Shaping a nanobody against a Chara braunii stress-response A/B barrel protein

How can a loop cover exposed hydrocarbon while satisfying the charges and backbone groups beside it? That is the problem posed by this site on the stress-response A/B barrel domain-containing protein of Chara braunii, where isoleucines and leucines lie among lysines and an open strand edge. All structures and binding outcomes here are computed, and none is measured.

Target sequence: MLRHVALLEMKDGTPDSAVAGILTELESLKRTLPAEVKLVNYTFGQDAGLVPSGNAHVAVVADFEDEDGYRAYQSNAEHQAIIKNFIIPHLRKLTTSQFIIKA

Starting nanobody: QVQLVETGGGLVQAGGSLRLSCAASGNDYYIVDAGWYRQAPGKQRELVAAITGVGNKVYADSVQGRFTISRDNAKNAVYLQMNSLTPEDTAVYFCNAELMSFDNSGDAKDYWGQGTQVTVSS

Modelled complex:
Amino acid sequence: MLRHVALLEMKDGTPDSAVAGILTELESLKRTLPAEVKLVNYTFGQDAGLVPSGNAHVAVVADFEDEDGYRAYQSNAEHQAIIKNFIIPHLRKLTTSQFIIKA
Amino acid sequence: QVQLVETGGGLVQAGGSLRLSCAASGNDYYIVDAGWYRQAPGKQRELVAAITGVGNKVYADSVQGRFTISRDNAKNAVYLQMNSLTPEDTAVYFCNAELMSFDNSGDAKDYWGQGTQVTVSS
């Protein structure tokens, strides 16, 4: 199983409604991603505010059966539209990692 | 490596129009904030127009009402429509943009194009 983690740091002055919009679009994507993505788990959220500063504003965790599923996710048109229209306009920094989870 | 590529420059008579285009090379880079700058010989580079990721626009006073900046996120491109050109608009025009990769970790980074010559004859 392949786990993909993405941490989004938004530009200063990004309104709360922009973050909420991202989460709403990801909830829609969760329901509509096709079987070729081989999605096992898909969770995301806004930072909980437990530390004073330095955390990313949004975290996304996606599990795929294999690398082919991950690549299908990366190329998925609805996912790309969310990136272009909802995320990129507000994004200051992206941090990602992908790692194998063995059974 | 990602690069910004300008097109659409050239020679035009006064009163004419040109449309400049700026695109990022490569599939994995997205334009966030962008702008057009120009530099005439012997002068400093000056801002002409800028557009933010959310579409807010600003213009230099000298081009207000004649030039229009726009963007097409689907084509990952920024444009400058230049109308009612005068010889004073003669310069090399440079695209400047913040680019973000969504396939790689990192900050948005600032890039410059190589420039495109605009020459307005009287």
């Amino acid at each position: 199983m392949l786990r993909h983690v993405a941490l989004l740091e938004m530009k200063d002055g990004t309104p709360d409604s922009a973050v909420a919009g991202i989460l709403t679009e990801l909830e829609s994507l969760k329901r509509t991603l096709p079987a070729e993505v081989k999605l096992v788990n898909y969770t995301f959220g806004q930072d909980a505010g437990l530390v004073p500063s330095g955390n990313a504003h949004v975290a996304v965790v996606a599990d795929f059966e294999d690398e082919d599923g991950y690549r299908a996710y990366q190329s998925n048109a609805e996912h790309q539209a969310i990136i272009k229209n909802f995320i990129i306009p507000h994004l200051r920094k992206l941090t990602t990692s992908q790692f194998i989870i063995k059974a | 490596q990602v690069q910004l590529v300008e097109t659409g420059g050239g020679l035009v008579q006064a009163g004419g129009s040109l449309r400049l285009s700026c695109a990022a090379s490569g599939n994995d880079y997205y334009i966030v904030d962008a702008g057009w700058y120009r530099q005439a010989p012997g002068k400093q580079r000056e801002l002409v127009a800028a557009i933010t990721g959310v579409g807010n626009k600003v213009y230099a006073d000298s081009v207000q009402g004649r030039f229009t900046i726009s963007r097409d996120n689907a084509k990952n491109a920024v444009y400058l429509q230049m109308n009612s050109l005068t010889p004073e608009d003669t310069a090399v025009y440079f695209c400047n943009a913040e680019l973000m990769s969504f396939d790689n970790s990192g900050d948005a980074k600032d890039y410059w194009g190589q420039g495109t010559q605009v020459t307005v004859s009287s």

Residues are numbered sequentially along each chain, without an antibody numbering scheme. The nanobody's CDR3 runs along the target's strand from Arg92 to Thr96 and reaches the neighbouring helix, while CDR1 meets that helix and the target's Lys11. Each candidate makes one substitution in the current lead, initially the starting nanobody.

Candidate 1. Ser105Tyr replaces a CDR3 serine that rests against the target's Thr95 and hydrogen-bonds to Thr96, including its backbone. The prediction flags a possible affinity loss, and the substitution is dropped. The variant has no reliable modelled placement. A small hydroxyl can tuck against a strand, whereas tyrosine's sits beyond a bulky ring and probably cannot make the same bonds.

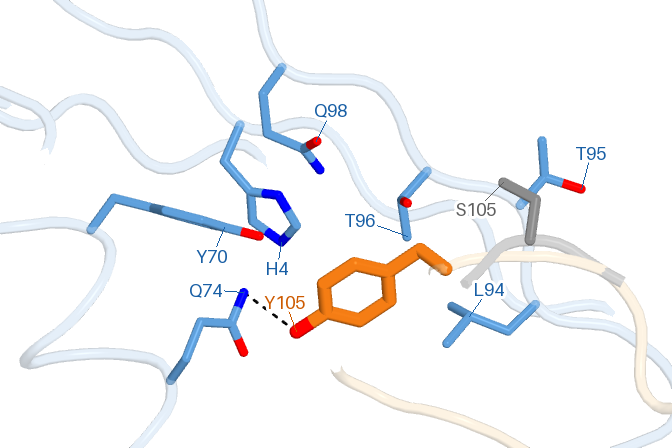
Ser105Tyr near the target's Gln74, Thr95 and Thr96, with the old side chain gray, the new one orange and target residues blue. These views use one predicted model apiece and draw its polar contacts as dashes; the text follows the consensus of the predictions, so the two can differ.

Candidate 2. Asp107Gly removes a CDR3 side chain that lies against the target's Lys93. For this variant, predicted affinity falls relative to the current lead. Its position on the target becomes uncertain. Glycine may give up a favourable negative charge near the lysine, or loosen a stretch whose flanking residues, Gly106 and Ala108, pair with the target's backbone.

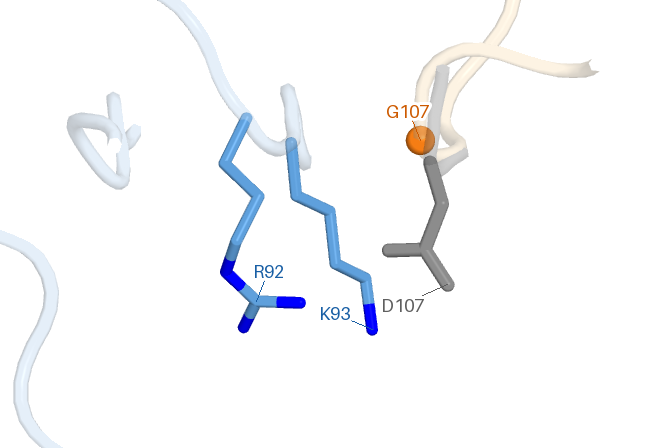
Asp107Gly beside the target's Arg92 and Lys93.

Candidate 3. Phe102Ile exchanges the CDR3 ring that sits among the target's Ile83, Ile87, Ile88, Leu91 and Leu94 for a branched aliphatic group. The mutant should bind about as avidly as the current lead, which stays in place. Isoleucine retains contact only with Ile83 and Ile88. In this background, partial hydrophobic coverage of the patch appears to suffice.

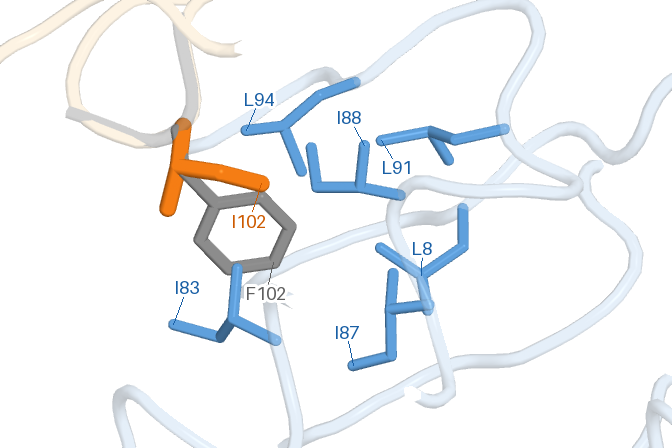
Phe102Ile among the target's Leu8, Ile83, Ile87, Ile88, Leu91 and Leu94.

Candidate 4. Asn104Arg puts a long, positive side chain at a CDR3 position that only grazes the target's Leu94. It yields a binder predicted to grip far more firmly, and this becomes the current lead. Arginine merely brushes Leu94 and Thr96. Meanwhile the binder's Tyr30 loses its hydrogen bond to Gln80, and Ser105 loses a bond to Thr96 while keeping the one to its backbone. These contacts do not explain the gain.

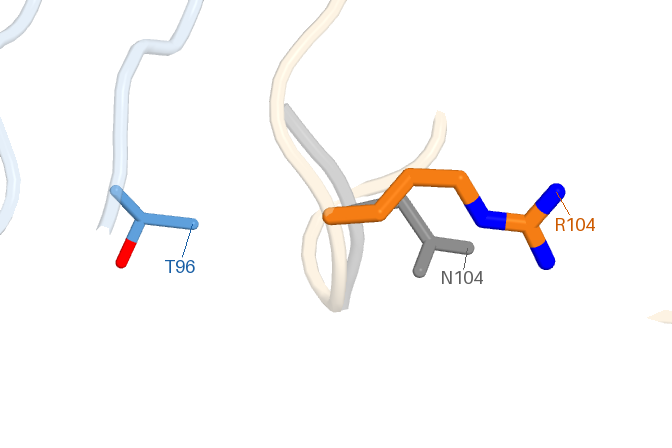
Asn104Arg near the target's Thr96.

Candidate 5. Met100Phe alters a CDR3 residue nestled against the target's Ile88, Leu91, Lys93 and Leu94. The computed result warns of a possible large affinity loss, so methionine stays. No dependable complex emerges. Both side chains are hydrophobic, which points to shape: methionine can bend to follow the surface, while a broad, rigid ring may not fit.

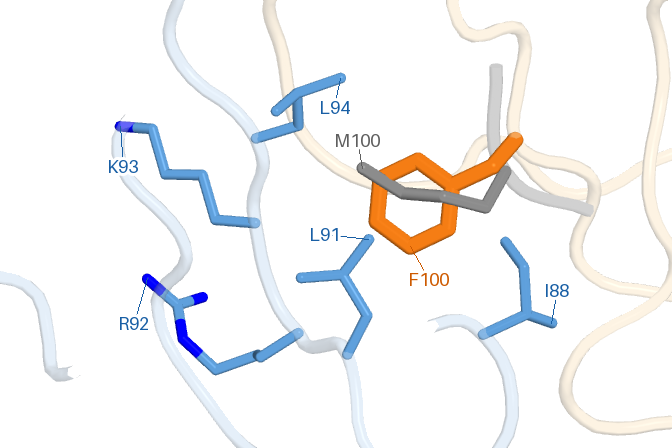
Met100Phe beside the target's Ile88 and Leu91 through Leu94.

Candidate 6. Phe102Arg introduces a charge where the current lead's ring contacts the target's Leu8, Ile83, Ile87, Leu91 and Leu94. Predicted affinity drops steeply for this variant, and it is set aside. The model cannot place it with confidence. Burying arginine among hydrocarbon side chains would strip water from its charge without supplying a partner, a likely cause of the loss.

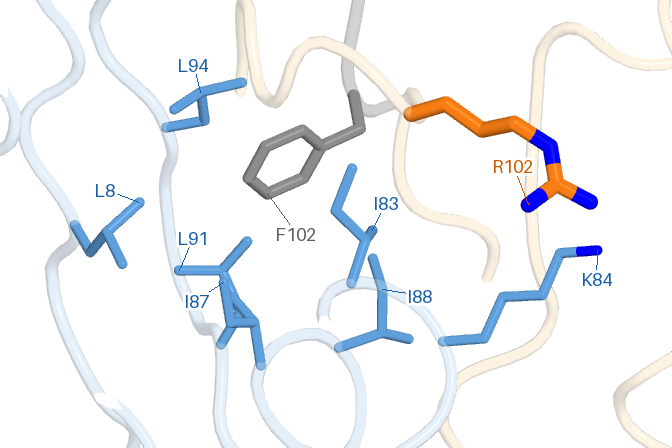
Phe102Arg, laid onto the earlier design's pose, among the target's Leu8, Ile83, Ile87, Leu91 and Leu94.

Candidate 7. Gly53Arg adds a long side chain in CDR2, where glycine just skims the target's Pro89. The mutant is expected to bind much less avidly than the current lead and is discarded. It finds no convincing orientation on the target. Light contact need not mean spare room: a side chain here may crowd the target's loop or disturb a backbone shape that glycine permits.

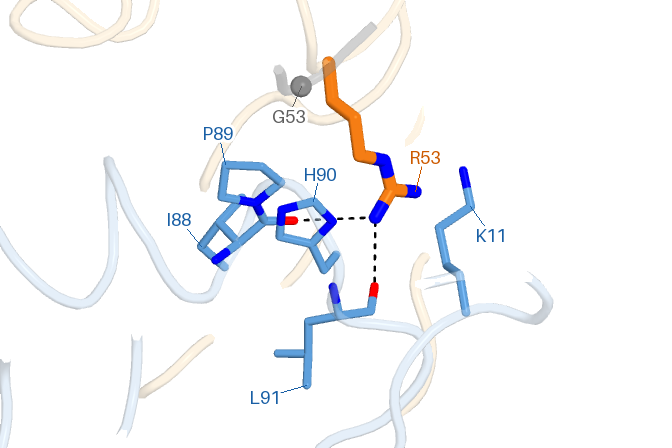
Gly53Arg near the target's Lys11 and the loop from Ile88 to Leu91.

Candidate 8. Ser105Gln offers a longer polar group in place of the serine that touches the target's Thr95 and bonds to the Thr96 backbone. The resulting binder has a far weaker predicted grip, so serine remains. The modelled arrangement is unreliable. Glutamine can form hydrogen bonds, but its amide probably reaches too far for a partner this close.

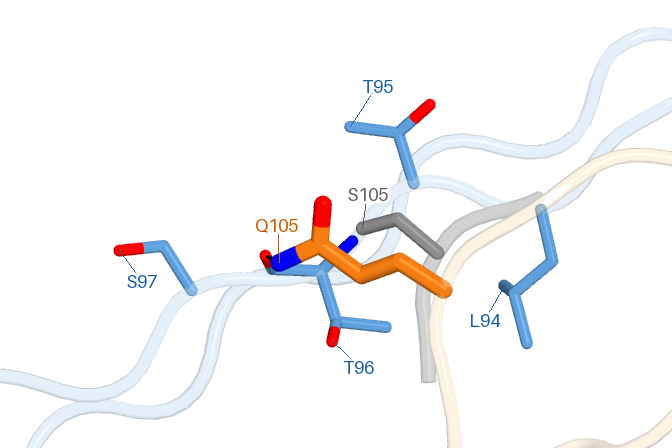
Ser105Gln along the target's strand from Leu94 to Ser97.

Candidate 9. Phe102Leu places another aliphatic residue where the ring meets the target's Leu8, Ile83, Ile87, Leu91 and Leu94. A possible large affinity loss is flagged in the prediction, and the current lead stands. Leucine touches Ile83, Ile88 and Leu94 but misses Leu8, Ile87 and Leu91, and the binder's Tyr30 slips off Ile83. Poorer filling may contribute, although isoleucine also covered less and was tolerated. That comparison preceded Asn104Arg, so either shape or background could account for the difference.

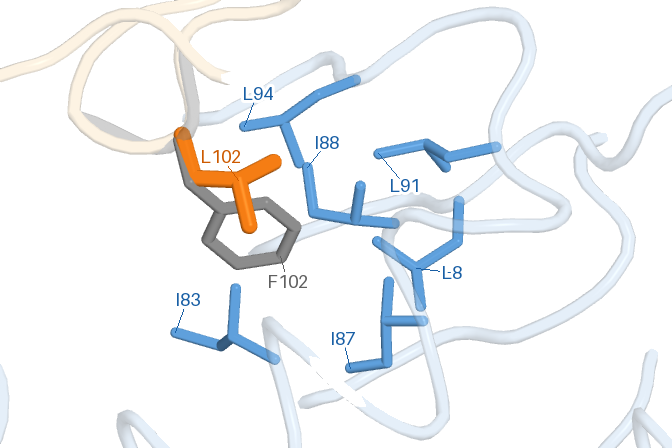
Phe102Leu among the target's Leu8, Ile83, Ile87, Ile88, Leu91 and Leu94.

Candidate 10. Arg104Tyr swaps the arginine that lightly touches the target's Leu94 and Thr96 for a neutral aromatic residue. Computed affinity for this variant falls sharply, so arginine is kept. Tyrosine makes only glancing contact with Leu94. Since arginine outperforms both asparagine and tyrosine, its charge or its influence on the loop may matter, but direct contacts offer little explanation.

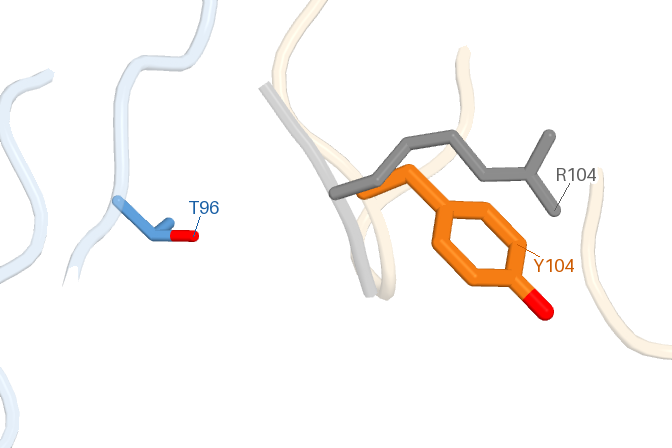
Arg104Tyr near the target's Thr96.

Candidate 11. Ser105Asn tries a short amide at the serine lying against the target's Thr95 and bonded to the Thr96 backbone. The mutant should bind far less avidly than the current lead and is not retained. Its placement is left unresolved. Even this modest enlargement seems to upset the fit, suggesting that polarity cannot stand in for serine's size and geometry.

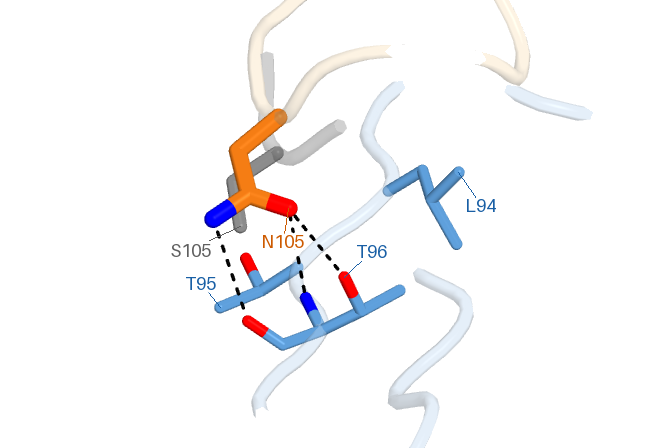
Ser105Asn beside the target's Leu94, Thr95 and Thr96.

Candidate 12. Val32Ser makes a CDR1 residue smaller and polar where valine sits loosely beside the target's Lys11, Ile88 and Pro89. This gives a binder with a firmer predicted grip, and it becomes the current lead, retaining Arg104. Serine hydrogen-bonds to Lys11 and the Ile88 backbone while settling against Ile88, and the binder's Ala108 gains contact with Arg92. The hydroxyl probably helps by satisfying polar groups that valine's methyls cannot.

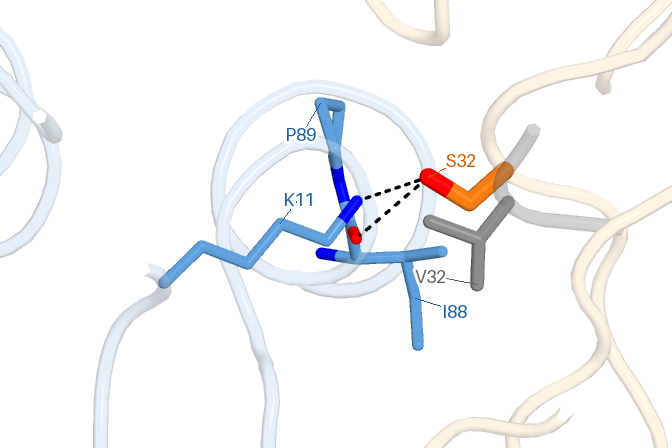
Val32Ser beside the target's Lys11, Ile88 and Pro89.

Candidate 13. Ser105Leu substitutes hydrocarbon for the serine that bonds to the backbone of the target's Thr96. The prediction signals a possible large loss of affinity, and the lead is unchanged. No trustworthy binding geometry is found. Leucine adds bulk and has no side-chain hydrogen-bonding group. Together with tyrosine, glutamine and asparagine, it suggests that this position has room only for something small.

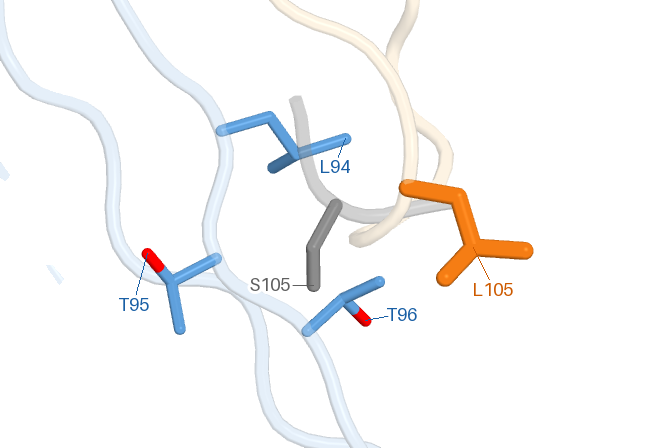
Ser105Leu, laid onto the earlier design's pose, beside the target's Leu94, Thr95 and Thr96.

Candidate 14. Met100Leu introduces a branch into the side chain contacting the target's Ile88, Leu91, Lys93 and Leu94. Predicted affinity stays roughly level for this variant, and the current lead keeps methionine. Leucine holds on to Ile88 and Leu91 but not the others, and the binder's Ser32 no longer presses against Ile88. Set beside the phenylalanine result, this suggests that a medium-sized aliphatic group supplies what matters most.

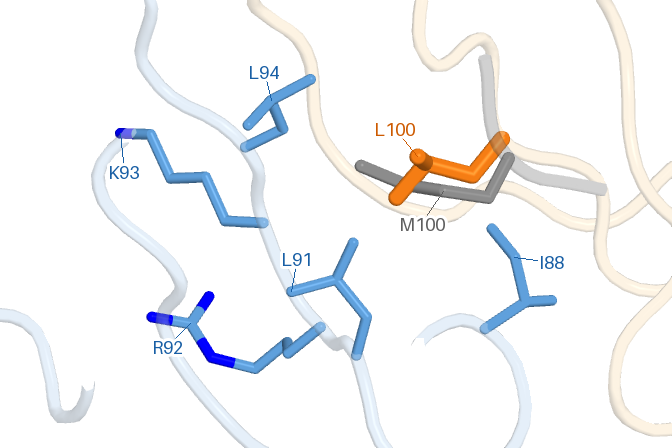
Met100Leu beside the target's Ile88 and Leu91 through Leu94.

Candidate 15. Phe102Met puts a flexible, unbranched chain in place of the ring touching the target's Leu8, Ile83, Ile87, Leu91 and Leu94. The mutant is predicted to bind with much the same avidity as the current lead, so phenylalanine stays. Methionine misses Leu8, keeps the rest and adds Ile88. An aromatic ring thus seems dispensable, and methionine's reach may let it fit where leucine does poorly.

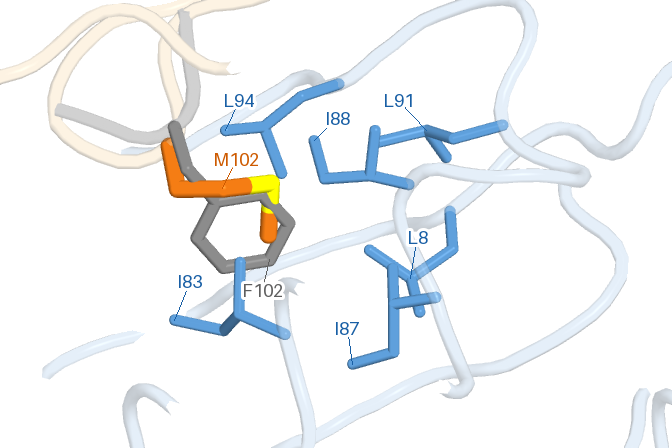
Phe102Met among the target's Leu8, Ile83, Ile87, Ile88, Leu91 and Leu94.

Candidate 16. Gly53Thr places a small branched side chain at the CDR2 glycine that grazes the target's Pro89. It produces a binder expected to grip far less firmly, and glycine is retained. Threonine does pack against Pro89, and the binder's Asn73 gains a backbone hydrogen bond to Lys84. However, Ser32 loses its bonds to Lys11 and Ile88, along with its packing. As with arginine, added bulk plausibly displaces the binder, here sacrificing better contacts than it creates.

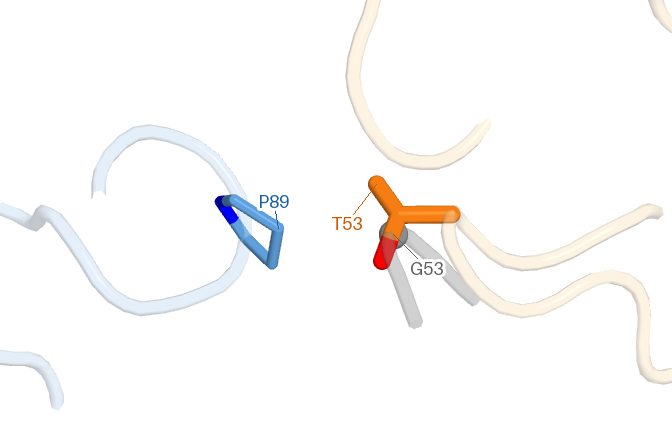
Gly53Thr next to the target's Pro89.

Candidate 17. Glu98Gly removes the CDR3 carboxylate that forms a salt bridge with the target's Lys11. The computed flag is a possible large affinity loss, so glutamate stays. Glycine makes no persistent target contact. The binder's Asp103 gains a hydrogen bond to Gln74, but Ser32 loses its backbone bond and packing with Ile88, and Met100 leaves Leu94. The salt bridge probably helps position the surrounding interface as well as providing attraction.

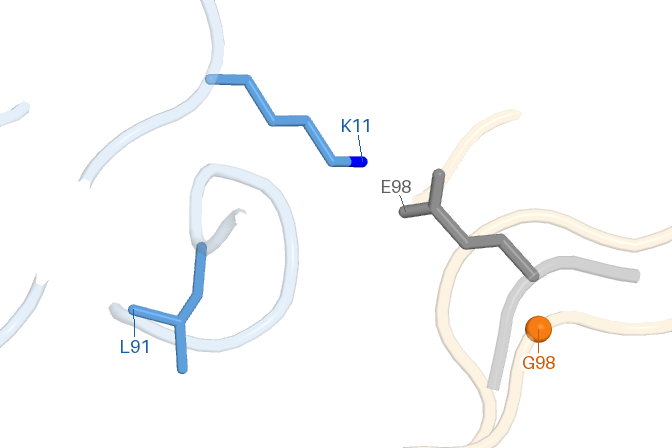
Glu98Gly near the target's Lys11 and Leu91.

The best design overall is candidate 12, carrying Asn104Arg and Val32Ser. Its modelled interface is confident, and it is predicted to bind far better than the starting nanobody.

Final sequence: QVQLVETGGGLVQAGGSLRLSCAASGNDYYISDAGWYRQAPGKQRELVAAITGVGNKVYADSVQGRFTISRDNAKNAVYLQMNSLTPEDTAVYFCNAELMSFDRSGDAKDYWGQGTQVTVSS

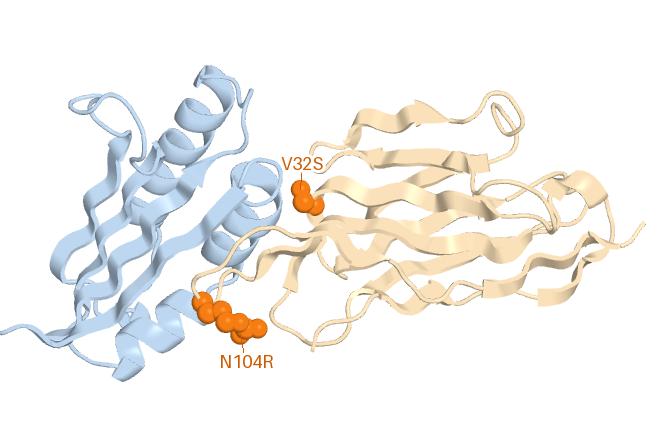
The final complex, with the target pale blue, the binder pale orange and the side chains of Val32Ser and Asn104Arg as orange spheres.

The predictions favor a binder that covers this target's hydrophobic patch with well-fitting nonpolar side chains. Phenylalanine or methionine suits binder position 102, facing Ile83, Ile87, Leu91 and Leu94, and isoleucine is tolerated in the starting background. Methionine or leucine suits position 100, against Ile88 and Leu91. The binder's Tyr30, never varied, covers Ile83, Lys84 and Ile88.

Around that patch, they favor precisely placed polar groups. The target's Lys11 is served by the binder's Glu98 and Ser32, with the serine also bonding to the Ile88 backbone. Along the target's strand, the binder's Ser105, Gly106 and Ala108 bond to the backbone of Thr96, Leu94 and Arg92 respectively, while Asp107 lies against Lys93. Arginine is preferred at binder position 104, for reasons its contacts leave open.

The changes to avoid, by these predictions, are enlarging Ser105 or Gly53, putting phenylalanine at 100, arginine or leucine at 102 or tyrosine at 104, and cutting Glu98 or Asp107 back to glycine.